Designing a minibinder against a 4,5-dioxygenase

An arginine on a loop of the 4,5-dioxygenase from Bacterioplanes sanyensis stands out at this binding site, where acidic and aromatic side chains of a 64-residue helical minibinder meet it. Further target arginines lie nearby, along with a cluster of histidines and glutamates. All structures and binding outcomes here are computational estimates, and none has been measured.

Target sequence: MIREDFHAHVYFDLEAIDTARQVNQQAIEQLACARISTLREREVGPHTKPMFEVVFATENREHVVQWLEQNRQGLSVLVHPVTDDDYLAHTDGAVWLGQPLALKLETLR

Starting binder sequence: SERELVEYYLYLFRRAYRRGDREAARRFFDKYDQALYRYRQRYGNDEEFDRFSDRADDYYFARR

The two are predicted to dock like this:
């Protein structure tokens, strides 16, 4: 059972979906310490681009974030804690790898 | 059947979600996600599942 202490979201444009599929498959194969979703090919929740989600525990944060930095292939990544304050988690609590993106924050309040 | 498996995990996800059981909802969503991916790889897209997928995604990712 992987504890849900953090989420990472790996974003892509549909034009780059083949890159996203490659990163997603590599994550499934190489990040045994994390739970990896399949791709969402539309905007869901606060996310303004297609993405897939990575769920991981605090003890694995350094490893997962380092892996994402090395293997994201230029795709933007949001890393945020899972806490009782979703808005704060996605703003002050968040770390971006690559280009930060706008989020739909209004529903997180 | 493969279709029935997708429907089963979707049911379990929705039930866990409505109960506020966050850990069970995550586990069943993951199983649903994987089952639906395999179904689509074999049979292609299905209009009914596209609607179910959109709704499940809206619930699951709303605050993630």

Each step mutates the parent sequence, meaning the best binder so far, and is judged against it.

1. Is arginine 63 to methionine a favourable change for binding? Result: No, it is predicted to be unfavourable. In the binder's C-terminal loop, Arg63 forms a salt bridge with target Asp86 and hydrogen bonds to the backbone of target Thr107 and Leu108. Methionine still rests against Asp86 and Leu108 but makes none of these polar links, and binder Arg26 stops packing against target Glu4. The contacts alone do not establish which difference matters. The parent sequence stays.

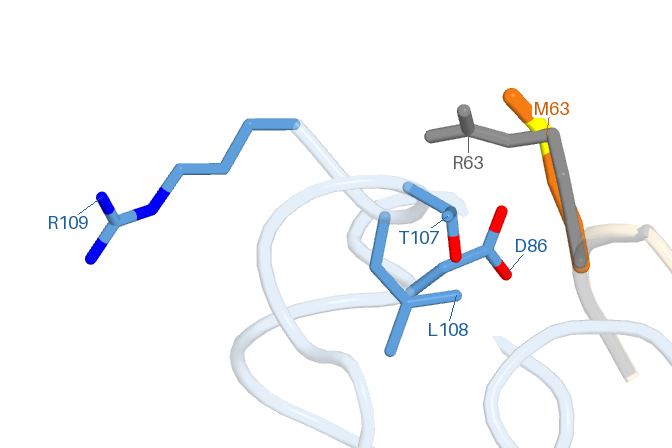
Arginine 63 to methionine beside target Asp86, Thr107 and Leu108, with the old side chain gray, the new one orange and target residues blue. These views use one predicted model apiece and draw its polar contacts as dashes; some don't hold up in repeat predictions, and the text doesn't count them.

2. Is a variant combining aspartate 30 to tyrosine, arginine 63 to lysine and arginine 64 to glutamine worth pursuing? Result: No, it is predicted to bind worse. Tyr30, in helix 2, lies against target Arg35 as the aspartate did. Lys63 loses the salt bridge to target Asp86 and the contacts with Leu108. At the binder's end, Gln64 keeps the hydrogen bonds to the target histidines but, being uncharged, gives up salt bridges to Glu4 and Glu53. New hydrogen bonds from binder Gln34 and Tyr60 apparently do not compensate. No single mutation can be blamed, and all are dropped.

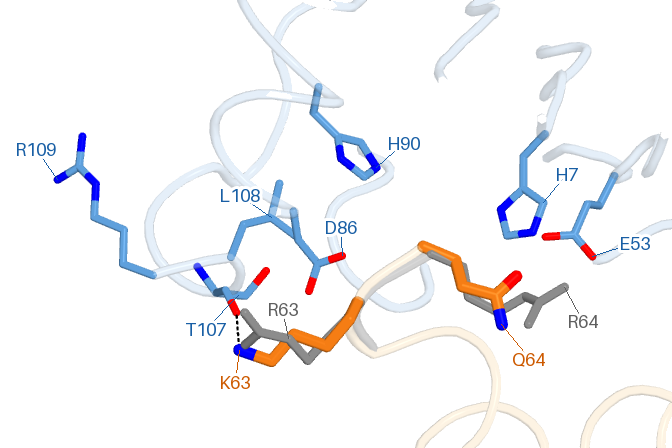
Arginine 64 to glutamine and arginine 63 to lysine, with target His7, Glu53, Asp86 and Thr107.

3. Does arginine 63 to tyrosine strengthen binding? Result: No, predicted binding stays about the same. Tyrosine retains only the packing against target Leu108. It gives up the same polar links as methionine without the penalty, so their loss cannot by itself explain step 1. The parent sequence keeps arginine.

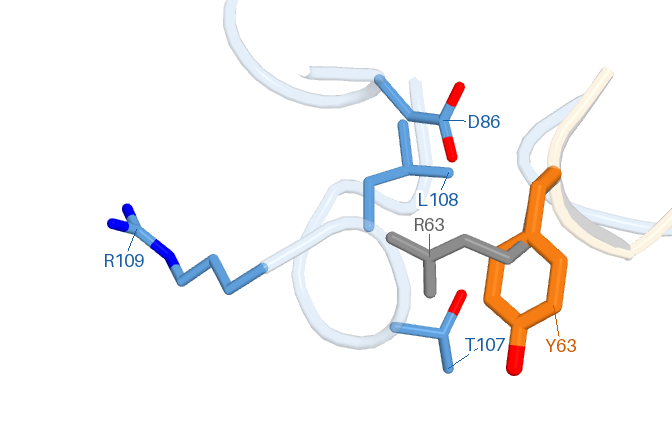
Arginine 63 to tyrosine near target Asp86, Thr107 and Leu108.

4. How does aspartate 33 to tyrosine affect the thermodynamic favourability of binding? Result: It goes down sharply in the prediction. From helix 2, Asp33 hydrogen bonds to the backbone and side chain of target Thr38 and pairs with the charge of Arg40. Tyrosine finds no lasting contact, and binder Arg26 and Asp30 also lose packing. This target loop seems to suit a short, negatively charged hydrogen bond acceptor. Asp33 stays.

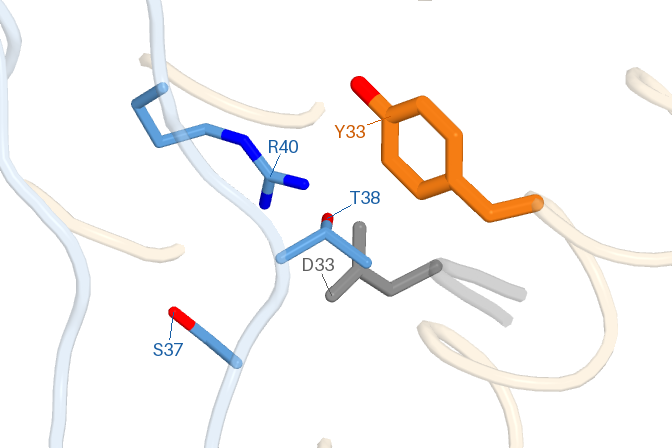
Aspartate 33 to tyrosine with target Ser37, Thr38 and Arg40.

5. Is the aspartate 54 to glutamine variant a stronger binder than the parent sequence? Result: No, the two are computed to be about equivalent. This helix 3 position loses its salt bridge to target Arg42 but keeps its packing and backbone hydrogen bond there. Binder Asp58 also pairs with Arg42, which may make the charge at 54 dispensable. The mutation is not adopted.

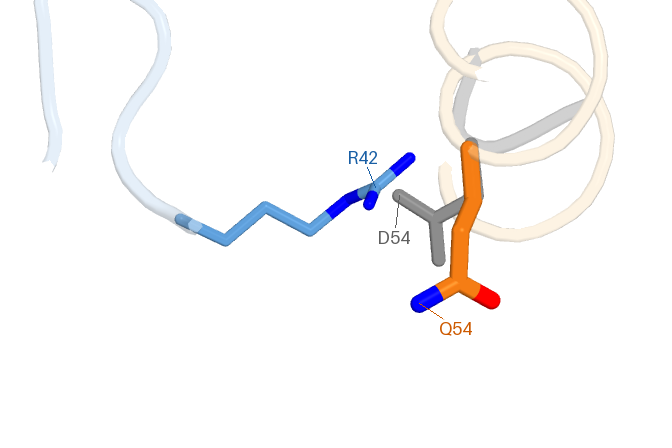
Aspartate 54 to glutamine beside target Arg42.

6. Is arginine 64 to tryptophan deleterious to binding? Result: Yes, it is predicted to be severely deleterious. Arg64 forms salt bridges with target Glu4 and Glu53 and a hydrogen bond with His7, while its backbone bonds to His9, His80 and His90. Tryptophan still lies against His7, but the salt bridges and the His7 hydrogen bond vanish, and its backbone partners become His9 and His47. A bulky neutral ring probably fits this polar cluster poorly, even though it removes a positive charge near target Arg35. Arg64 stays.

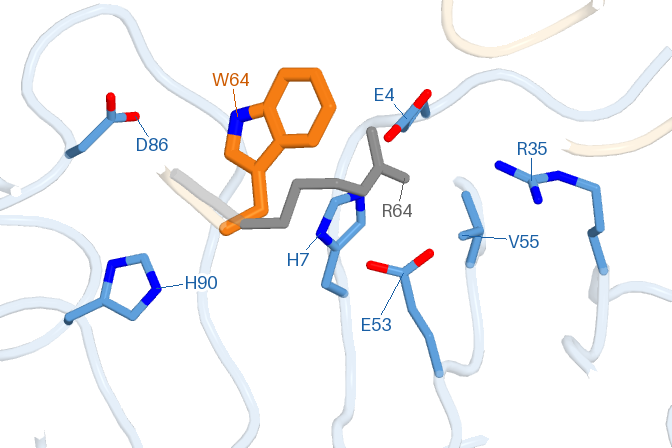
Arginine 64 to tryptophan among target Glu4, His7, Arg35, Glu53 and His90.

7. Would aspartate 57 to tyrosine be a favourable change? Result: No, it is modelled as highly unfavourable. Asp57, in helix 3, forms a salt bridge with target Arg40. Tyrosine touches and hydrogen bonds to that arginine but offers no opposing charge. Binder Asp33 also loses its bridge to Arg40, and binder Tyr37 comes away from target Thr38, suggesting that Asp57 supports a wider network. The parent sequence is unchanged.

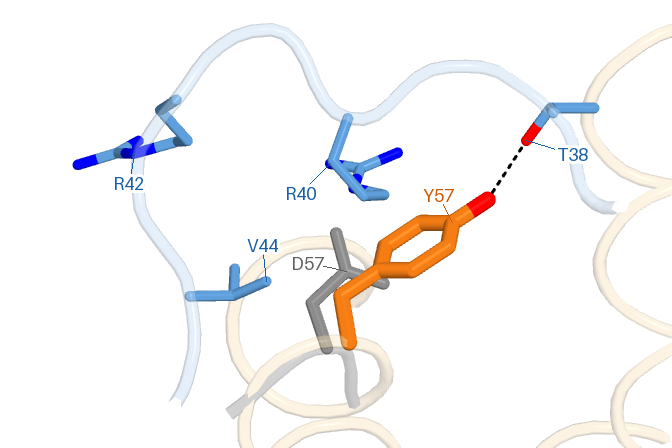
Aspartate 57 to tyrosine with target Thr38, Arg40, Arg42 and Val44.

8. Is a variant with aspartate 33 to histidine, aspartate 54 to glutamine and arginine 64 to lysine worth pursuing? Result: No, it is expected to bind far worse. The binder shifts on the target. His33 leaves target Thr38 and Arg40 and only grazes Arg35, while Gln54 moves from target Arg42 to Arg40. Lys64 still pairs with target Glu4 but loses the Glu53 bridge and the His7 hydrogen bond, and binder Arg26 lets go of Glu4. Step 4 makes the loss of Asp33 a likely contributor, though it is not isolated here. None is kept.

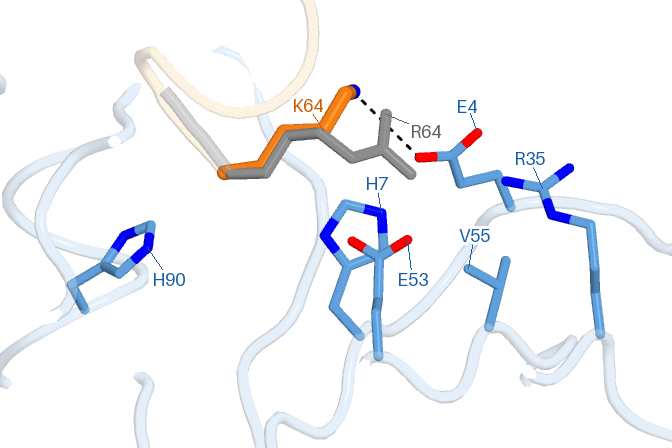
Arginine 64 to lysine among target Glu4, His7, Glu53 and His90.

9. Does leucine 10 to isoleucine strengthen binding? Result: Yes, it strengthens predicted binding. Neither side chain at this helix 1 position holds a contact with the target, and elsewhere binder Arg26 loses its packing against target Glu4. The contacts do not explain the gain. Ile10 enters the parent sequence.

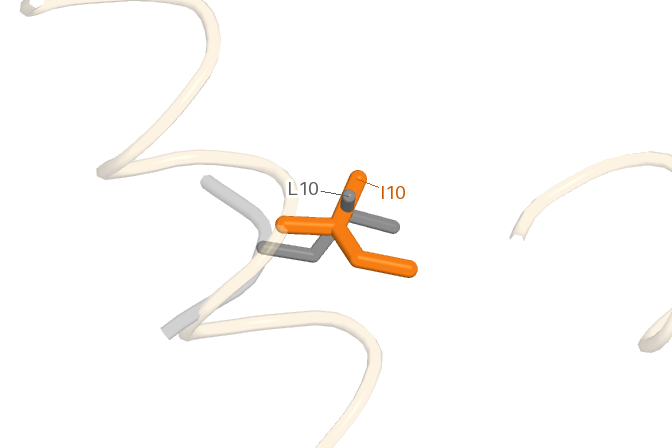
Leucine 10 to isoleucine, with no target residue near enough to draw.

10. How is the favourability of binding affected by aspartate 30 to threonine? Result: It is computed to go down. In the current parent sequence, Asp30 both touches target Arg35 and forms a salt bridge with it. Threonine stays in contact but substitutes a hydrogen bond, and binder Arg26 loses its bond to the backbone of target Ile2. The negative charge may be useful here because binder Arg26 and target Arg35, both positive, sit close together. The mutation is set aside.

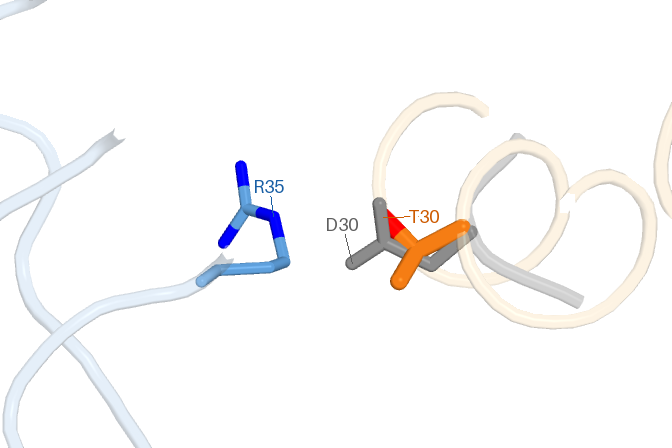
Aspartate 30 to threonine beside target Arg35.

11. Is a variant with arginine 26 to phenylalanine, aspartate 30 to threonine and aspartate 50 to threonine a stronger binder than the parent sequence? Result: Yes, it is predicted to be stronger. In helix 2, Phe26 gives up the polar links to target Ile2 and Glu4, but removes the like charge beside Arg35 and lays its ring against Glu4, Arg35 and Val55. Thr30 hydrogen bonds to Arg35, while Thr50, in helix 3, has no stable target contact. Binder Arg27, Asp33 and Tyr60 gain contacts with target Met1, Ser37 and Glu53, respectively. Since Thr30 alone is unfavourable, Phe26 is a plausible source of the gain, but its effect cannot be separated from that of Thr50 or the combination. All three are carried forward.

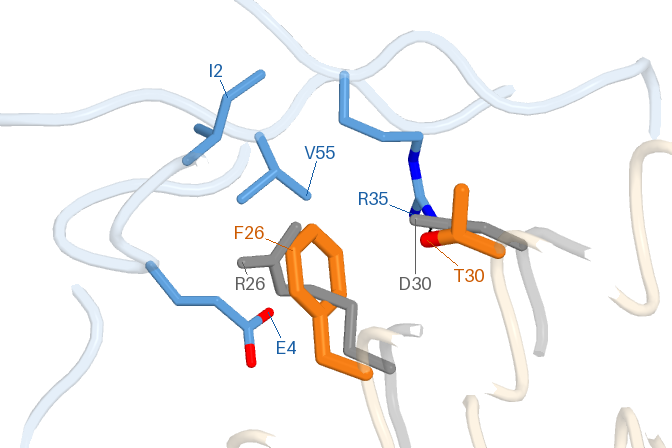
Arginine 26 to phenylalanine and aspartate 30 to threonine, with target Ile2, Glu4, Arg35 and Val55.

12. Is lysine 31 to leucine deleterious to binding? Result: No, it is neutral in the prediction. Neither residue at this helix 2 position engages the target consistently, which may be why removing the charge matters little. Lys31 stays.

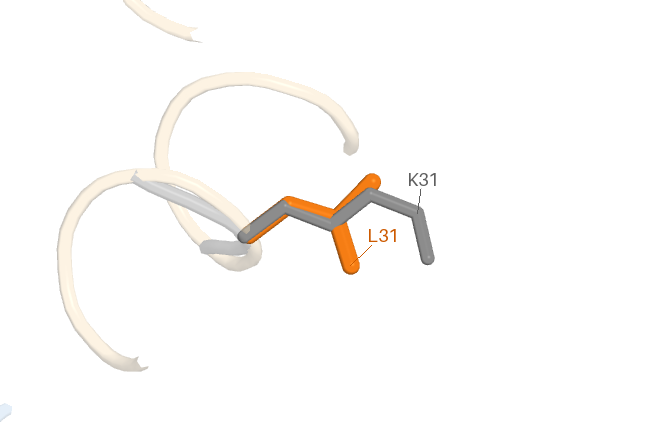
Lysine 31 to leucine, with no target residue within drawing range.

13. Is arginine 22 to lysine favourable for binding? Result: It is predicted to be neither favourable nor harmful. Both side chains merely brush target Glu4 from helix 2, and the positive charge is conserved. The parent sequence keeps Arg22.

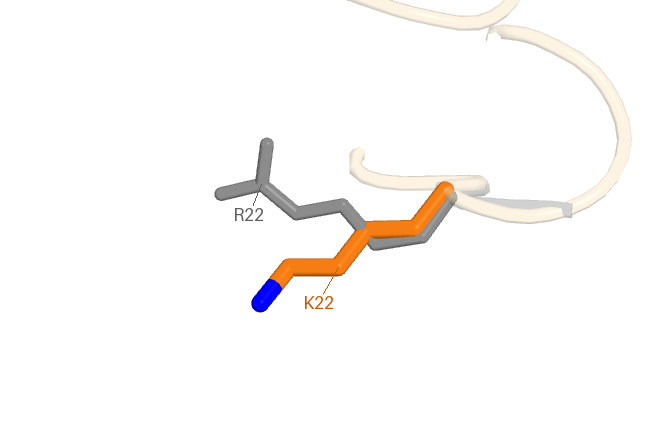
Arginine 22 to lysine, with no target residue close enough to show.

14. Is a variant with threonine 30 to aspartate, alanine 62 to threonine and arginine 64 to asparagine worth pursuing? Result: No, its modelled binding is far worse. Asp30 regains the salt bridge to target Arg35. At the end of helix 3, Thr62 turns a glancing contact with target Thr107 into packing and a backbone hydrogen bond, and binder Arg22 reaches target Thr83 and Asp86. However, Asn64 loses the bridges to target Glu4 and Glu53 and the hydrogen bond to His7, while binder Phe26 leaves target Arg35 and Val55 for His7. Losing Arg64 is a likely cause, given step 6, although the mutations act together here. All are discarded.

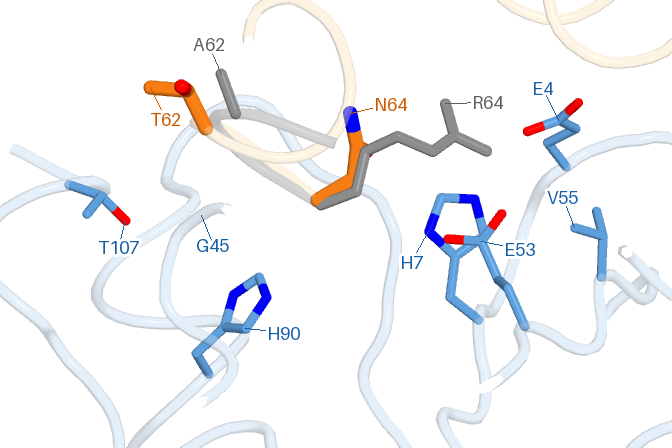
Arginine 64 to asparagine and alanine 62 to threonine, with target Glu4, His7, Glu53 and Thr107.

15. Does phenylalanine 49 to leucine strengthen binding? Result: Yes, binding is predicted to strengthen. This helix 3 position has no persistent target contact before or after. An effect on how the binder's helices settle together is possible, but the contacts offer no explanation. Leu49 joins the parent sequence.

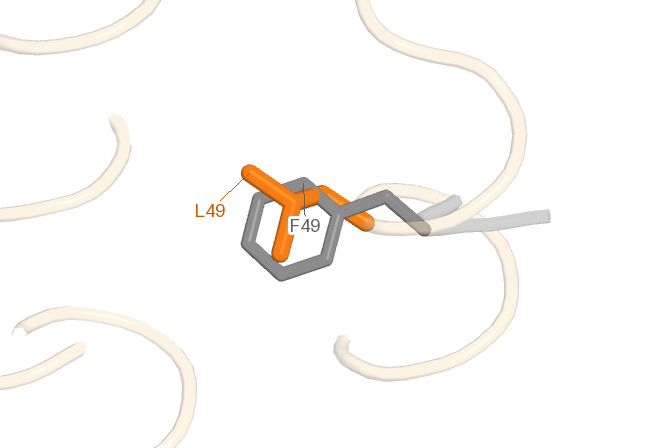
Phenylalanine 49 to leucine, with no target residue near enough to appear.

16. How does arginine 22 to lysine affect the favourability of binding in this new parent sequence? Result: It is computed to be essentially unaffected. Arg22 now forms a salt bridge with target Glu4, whereas lysine only skims that residue. The bridge seems to add little, perhaps because binder Arg64 already pairs with Glu4. Arg22 is retained.

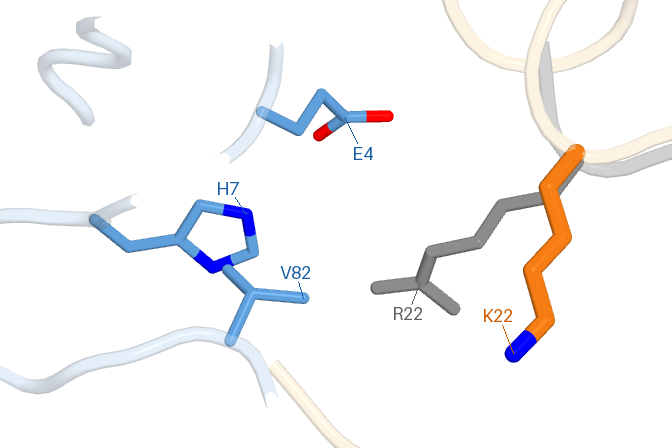
Arginine 22 to lysine near target Glu4, His7 and Val82.

The best design is the one from step 15. It carries leucine 10 to isoleucine, arginine 26 to phenylalanine, aspartate 30 to threonine, phenylalanine 49 to leucine and aspartate 50 to threonine. Its predicted binding is far better than that of the starting binder, and its interface is modelled with confidence.

Final binder sequence: SERELVEYYIYLFRRAYRRGDREAAFRFFTKYDQALYRYRQRYGNDEELTRFSDRADDYYFARR

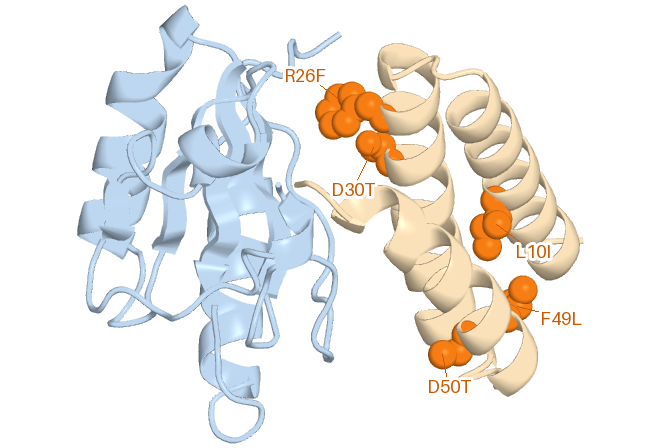
The final complex, with the target pale blue, the binder pale orange and the side chains that differ from the start as orange spheres.

Against this target, the predictions favour short acidic side chains at binder positions 33 and 57, which meet target Arg40, with Asp33 also holding Thr38. They favour arginine at position 64, reaching target Glu4 and Glu53 while its backbone bonds to the histidines. Large aromatic replacements at these three positions are the clearest thing to avoid, and every variant lacking Arg64 fares worse.

Near target Arg35, the predictions favour binder Phe26 with Thr30, tested together with Thr50, but not Thr30 alone. Binder Tyr60 and Phe61 add aromatic contacts around target Glu53, though neither is tested by mutation. Position 63 accepts arginine or tyrosine but does worse with methionine, while lysine at 22, leucine at 31 and glutamine at 54 make little difference. Away from the interface, the predictions favour the aliphatic Ile10 and Leu49, for reasons the contacts do not reveal.